Engineer: The target is the UPF0102 protein PvtlMGM1_1493 from Bacteroidales: MAEHNDFGQWGERVAADFLEQKGYGIMRRNWRFGHRDIDIIAVDRDTLVIAEVKTRAGNTLTEPETAVDSRKMRSLAMAANAFVKKHGIDAPIRFDIIAVTGASGGEYSINHIKDAFTPLPY

The starting design is a 91-residue minibinder: SLKEEFEKASQEVFKIAKEMSDVFKEVSEEGALTQKLFKVYKRLSKAVEKLFELVDIGSEEIQKEGKKVLEKTLKISKEVEKYTEALLAAQ

Backbone model:
Amino acid sequence: MAEHNDFGQWGERVAADFLEQKGYGIMRRNWRFGHRDIDIIAVDRDTLVIAEVKTRAGNTLTEPETAVDSRKMRSLAMAANAFVKKHGIDAPIRFDIIAVTGASGGEYSINHIKDAFTPLPY
Amino acid sequence: SLKEEFEKASQEVFKIAKEMSDVFKEVSEEGALTQKLFKVYKRLSKAVEKLFELVDIGSEEIQKEGKKVLEKTLKISKEVEKYTEALLAAQ
Repeated sequence: MAEHNDFGQWGERVAADFLEQKGYGIMRRNWRFGHRDIDIIAVDRDTLVIAEVKTRAGNTLTEPETAVDSRKMRSLAMAANAFVKKHGIDAPIRFDIIAVTGASGGEYSINHIKDAFTPLPY
Repeated sequence: SLKEEFEKASQEVFKIAKEMSDVFKEVSEEGALTQKLFKVYKRLSKAVEKLFELVDIGSEEIQKEGKKVLEKTLKISKEVEKYTEALLAAQ
């Protein structure tokens, strides 16, 4: 049984619903560019938001940092640039983390970290 | 008045939500759809933010009505998401 795929998909649905309830427009989910993936592409007023979803079971002993390593930051930035170039979008880009902790059908919590990182230029 | 500002903000949100749902009558390809949705979502997000501001300072009646406006708008947004996924899957 692919419980990791089902659990991650649940977390992404929860994250997308959360953003919509805050007034964001959801442009895409699970957008791919080569082997790079963006979990959620959304709109917050004048800003294009690239949201990375972190899903964790509520029974873990420690809460790891919600940080995204530098390789993932670069991958997200390259995919975001490809999306805006492909569609001719001219907007500021913000990278967010949405941490979903809990279980499907049970209690869960959301920690939305706006502007969680700024990709370094190369 | 605050009630008049709220009614105007509510009408603006519904107007934009209707425009959002109508996007699919005009486009059938990913590129054109993405551009139009991006523009409509910017307008909707700003209008919803204005509505949130008025609800936060409003009477109990305004808070109840604002919640209804937001709930109706969310239903339309979710239907638009479903149509978008279906249209893109058909491409």

How does it sit?

Analyst: All structures and outcomes here are computed predictions, with no binding measurements behind them. The binder's second helix lies across the target's strands and loops, setting binder F38 against target M27, V43, L48, I89 and A91. Its third helix runs alongside, where binder K78 forms salt bridges with target D17 and E20.

Engineer: Binder E49, in helix 2, rests against target R45. What does E49Q do?

Analyst: The mutant is predicted to bind better and becomes the template, the design on which further edits are made. Glutamine keeps the contact and hydrogen bonds to target D44 and R45. A neutral amide probably sits more comfortably than an acid beside D44.

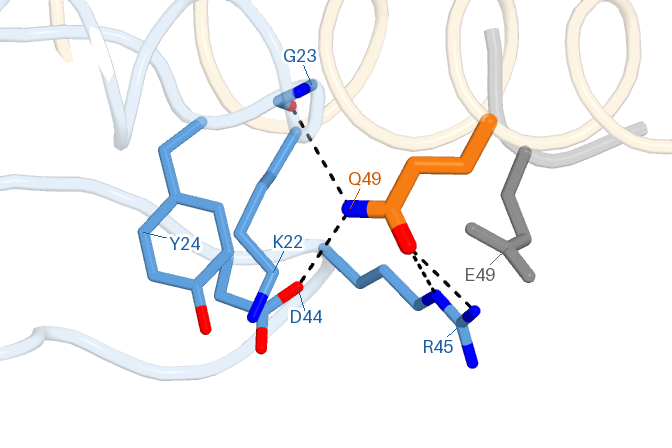
E49Q near target D44 and R45, with the old side chain gray, the new one orange and target residues blue. Dashes in these pictures mark polar contacts in a single prediction; the text follows the consensus of the predictions, so the two can differ.

Engineer: Binder S45, a turn away, hydrogen bonds to the backbone of target G23 and R45. How about S45N?

Analyst: It ranks far lower. Asparagine keeps those bonds and presses against target D44 and R45, but binder Q49 loses its hold on both. The larger side chain seems to crowd out its neighbour.

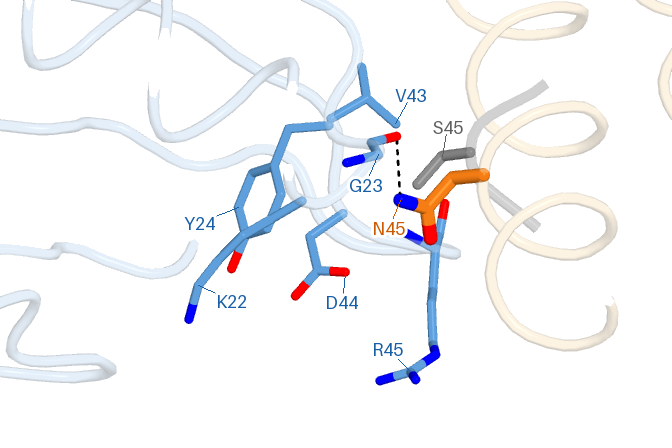
S45N with target G23, D44 and R45.

Engineer: Next is Y41L. This helix 2 tyrosine covers target G25, I26, M27 and V43 and hydrogen bonds to the I26 backbone.

Analyst: Predicted affinity is higher, so L41 joins the template. Leucine gives up target I26 but still meets the other three. A compact hydrophobic side chain may fit this strand surface more easily.

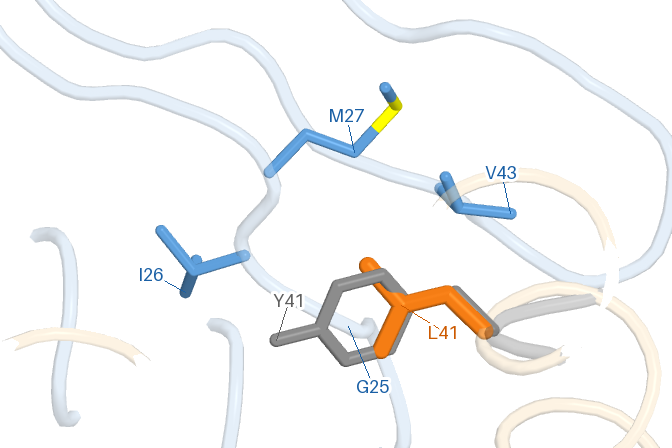
Y41L over target G25, I26, M27 and V43.

Engineer: Binder Q35, early in helix 2, leans on target H87 and hydrogen bonds to the backbone of H87 and G88. What about Q35Y?

Analyst: That mutant is predicted to bind far worse. Tyrosine finds no lasting contact, the binder shifts, and binder E30 loses its salt bridge to target K86. The ring probably cannot reproduce the amide's bonding geometry.

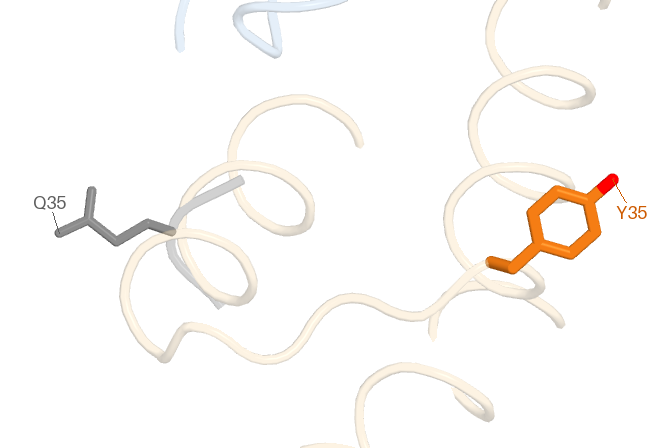
Q35Y, with the old binder overlaid on the new pose and no target residue near enough to draw.

Engineer: And F52Q? Late in helix 2, the phenylalanine lies against target Q21, K22 and G23.

Analyst: It ranks higher and is carried forward. Glutamine trades that packing for a hydrogen bond to the target Q21 backbone, suggesting that this helix end on the target suits a polar partner.

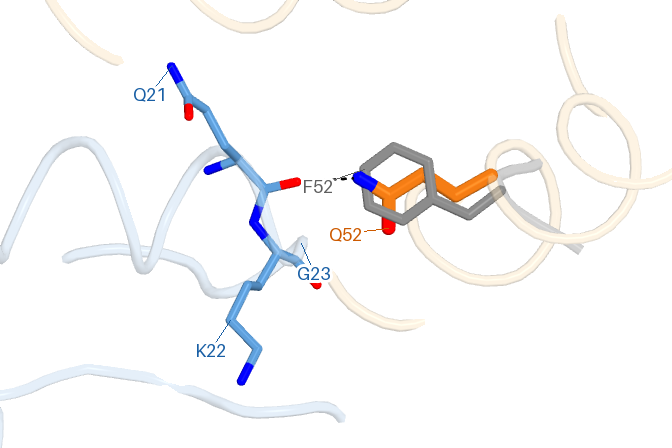
F52Q beside target Q21, K22 and G23.

Engineer: Back at binder Q35, with its bonds to the target H87 and G88 backbone, what does Q35L give?

Analyst: Lower predicted affinity. Leucine only grazes target H87, G88 and I89. Both replacements here forfeit the backbone bonds, which points to the amide as the useful feature.

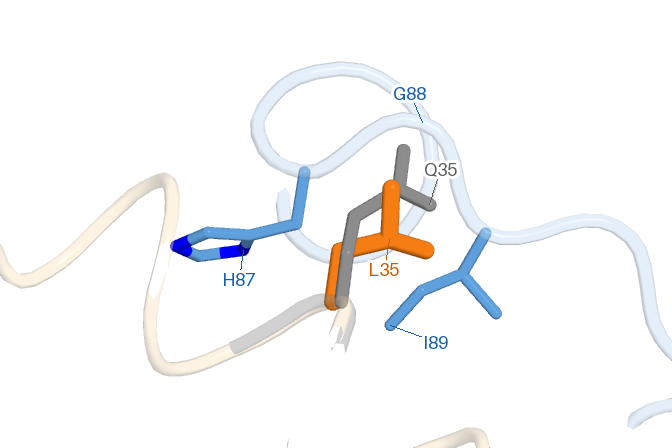
Q35L near target H87, G88 and I89.

Engineer: In helix 3, binder T84 hardly reaches target M27 and R28. How does T84L fare?

Analyst: The ranking is about the same, and the template keeps threonine. Leucine makes equally faint contact, so the position appears peripheral.

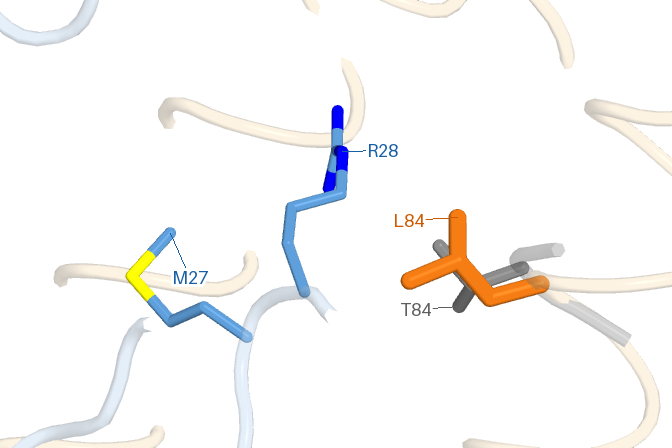
T84L with target M27 and R28.

Engineer: Binder V48, in helix 2, just brushes target G23. What happens with V48D?

Analyst: It is predicted to bind worse, although aspartate settles against G23 and helix 3 gains contacts with target E20 and Q21. Those gains don't explain the result; partly burying an unpaired charge may be the cost.

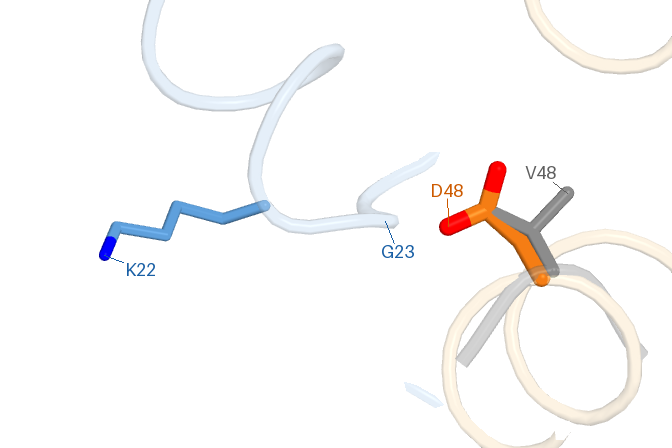
V48D beside target K22 and G23.

Engineer: Binder E81, in helix 3, touches target I26 and sits near the like charge of target E20. What about E81I?

Analyst: Predicted affinity is essentially unchanged, so E81 stays. Isoleucine keeps the I26 contact and removes the like-charge pairing, while binder E85 gains a salt bridge to target R29. That repulsion apparently matters little.

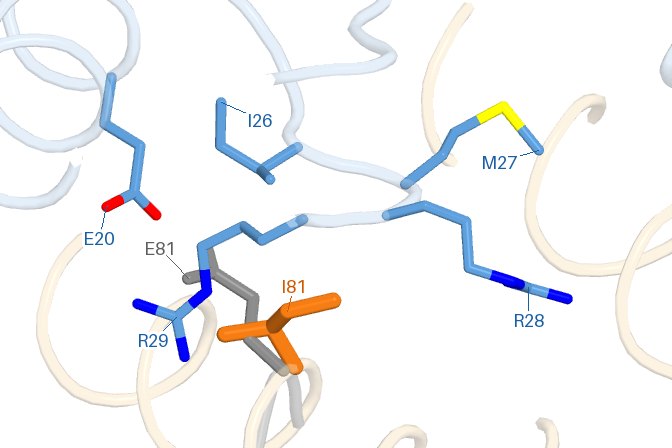
E81I near target E20, I26 and R29.

Engineer: Binder E30, in helix 2, forms salt bridges with target R28 and K86. How does E30R compare?

Analyst: It ranks far below the template. Arginine has no stable partner, and binder T34 loses its hydrogen bond to target R28. A positive charge is probably repelled by these two basic residues.

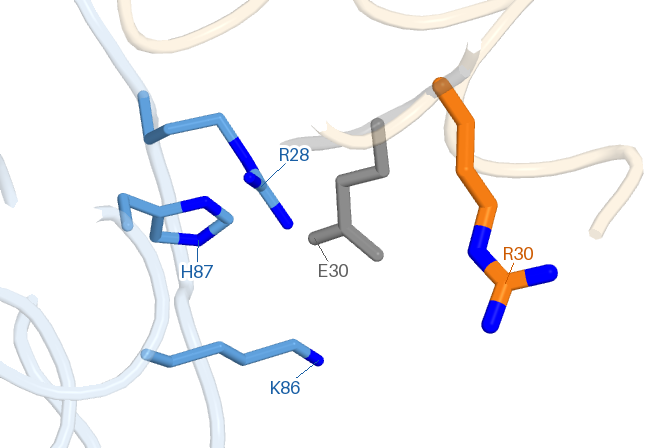
E30R with target R28, K86 and H87.

Engineer: Near the end of helix 3, binder L88 rests on target R28. What does L88W do?

Analyst: The mutant ranks about level and is not kept. Tryptophan rests on the same arginine, and its extra surface seems to add nothing.

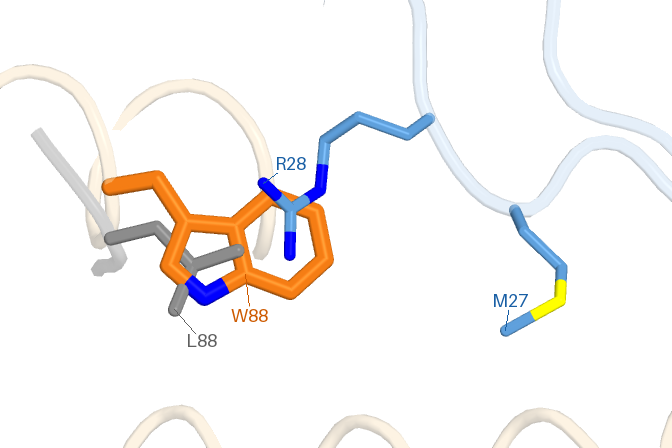
L88W beside target M27 and R28.

Engineer: Binder T34, in helix 2, hydrogen bonds to target R28 and H87 and sits against H87. What about T34R?

Analyst: Predicted affinity is lower. Arginine retains the H87 contacts but drops the R28 bond, and binder Q35 no longer packs against H87. A long, positive side chain likely fits poorly so near target R28.

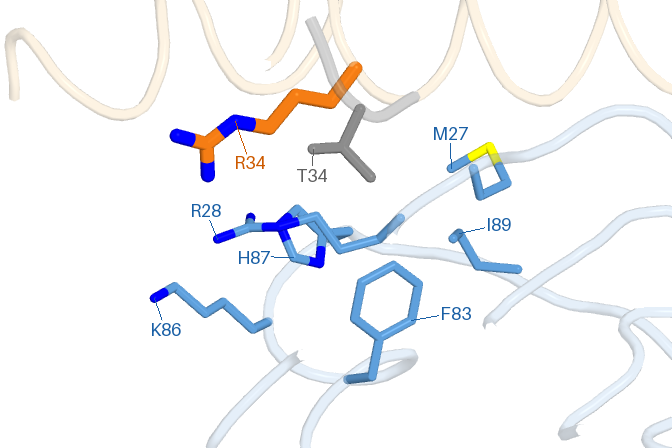
T34R among target R28, K86 and H87.

Engineer: And T34W, replacing the same threonine between target R28 and H87?

Analyst: This also ranks lower. Tryptophan contacts target M27 and H87 without either hydrogen bond, and binder E30 loses both salt bridges. Together, the two mutants suggest that this polar network needs a small residue.

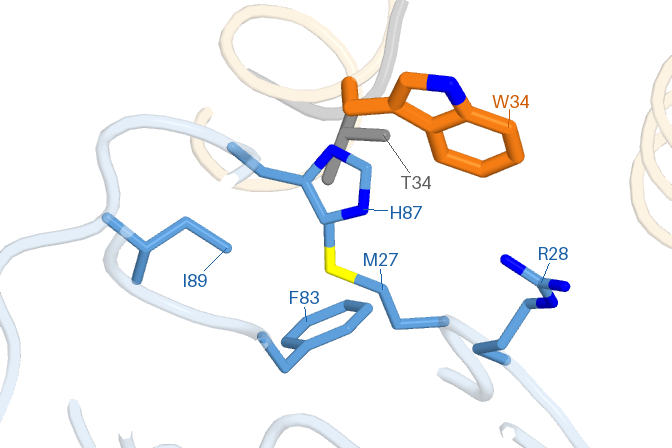
T34W among target M27, R28 and H87.

Engineer: Binder L41 now covers target G25, M27 and V43. What is the effect of L41K?

Analyst: It is predicted to bind about as well, and leucine remains. Lysine exchanges the packing for a hydrogen bond to the target I26 backbone, while binder Q35 loses its contacts with target H87. The changes may offset each other, so hydrophobicity does not look essential here.

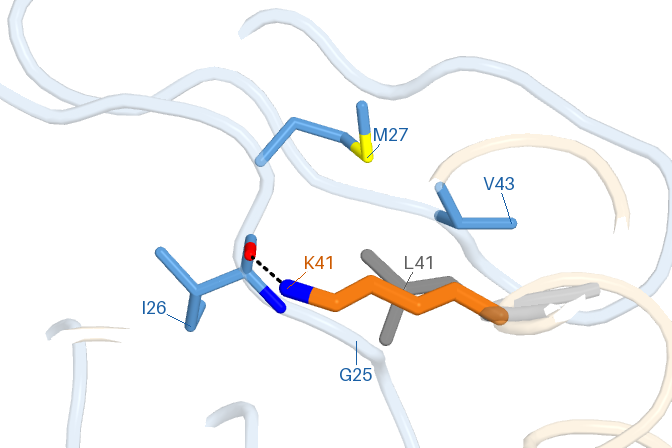
L41K over target G25, I26, M27 and V43.

Engineer: What about S45W, at the binder serine that bonds to the backbone of target G23 and R45?

Analyst: Predicted affinity is far lower. The binder cannot be placed reliably, so there are no new contacts to describe. As with asparagine, the likely problem is too little room.

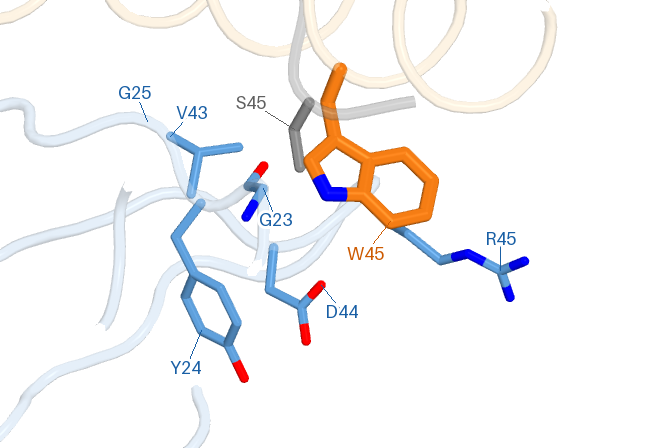
S45W with target G23, D44 and R45.

Engineer: In the template, binder L37 on helix 2 only skims target M27 and R28. How does L37Y do?

Analyst: It ranks lower. Tyrosine lies against target M27 and bonds to the I26 backbone, and binder E81 pairs with target R29, while binder Q35 loses its packing on target H87. These contacts don't clearly explain the drop.

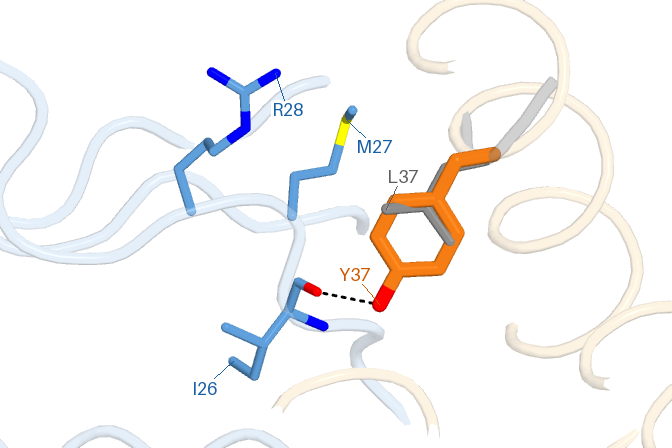
L37Y near target I26, M27 and R28.

Engineer: And E30V, at the binder glutamate paired with target R28 and K86?

Analyst: The mutant is predicted to bind worse. Valine makes no persistent contact with the target. Removing the charge hurts and reversing it hurts more, which suggests that the salt bridges matter.

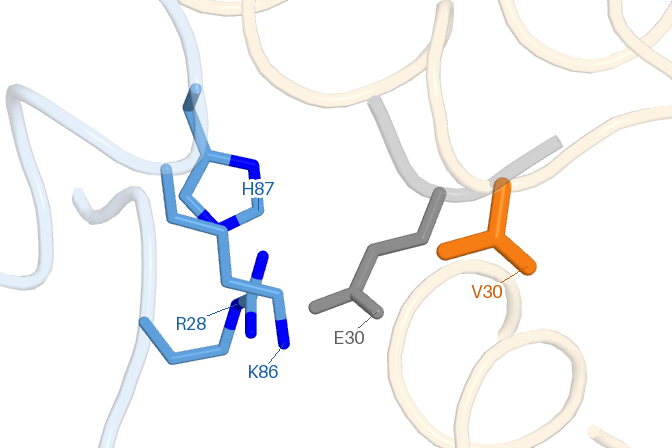
E30V with target R28, K86 and H87.

Engineer: Which design ranks highest overall?

Analyst: The template carrying E49Q, Y41L and F52Q, which is predicted to bind far better than the start: SLKEEFEKASQEVFKIAKEMSDVFKEVSEEGALTQKLFKVLKRLSKAVQKLQELVDIGSEEIQKEGKKVLEKTLKISKEVEKYTEALLAAQ

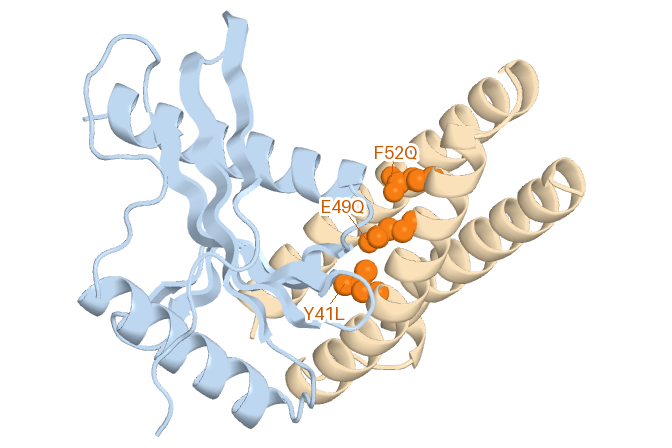
The final complex, with the target pale blue, the binder pale orange and the side chains changed by Y41L, E49Q and F52Q as orange spheres.

Engineer: What does this target want from a binder?

Analyst: The predictions favor a helix 2 with a nonpolar centre and well-matched polar groups on either side. Binder F38 occupies the hydrophobic patch around target M27 and V43, though no mutant tests it. Beside it, position 41 does better with leucine than tyrosine and also accepts lysine.

On one side, they favor an acid at binder 30 for target R28 and K86, a small hydrogen-bonding residue at 34, and glutamine at 35 for the target H87 and G88 backbone. On the other, they favor serine at binder 45 and neutral amides at 49 and 52, facing target D44 and the backbone around Q21 and G23.

They argue against larger side chains at binder 34 or 45, tyrosine at 37, aspartate at 48, and giving up the acid at 30 or the amide at 35. Added hydrophobic surface at binder 81, 84 or 88 on helix 3 brings no predicted gain.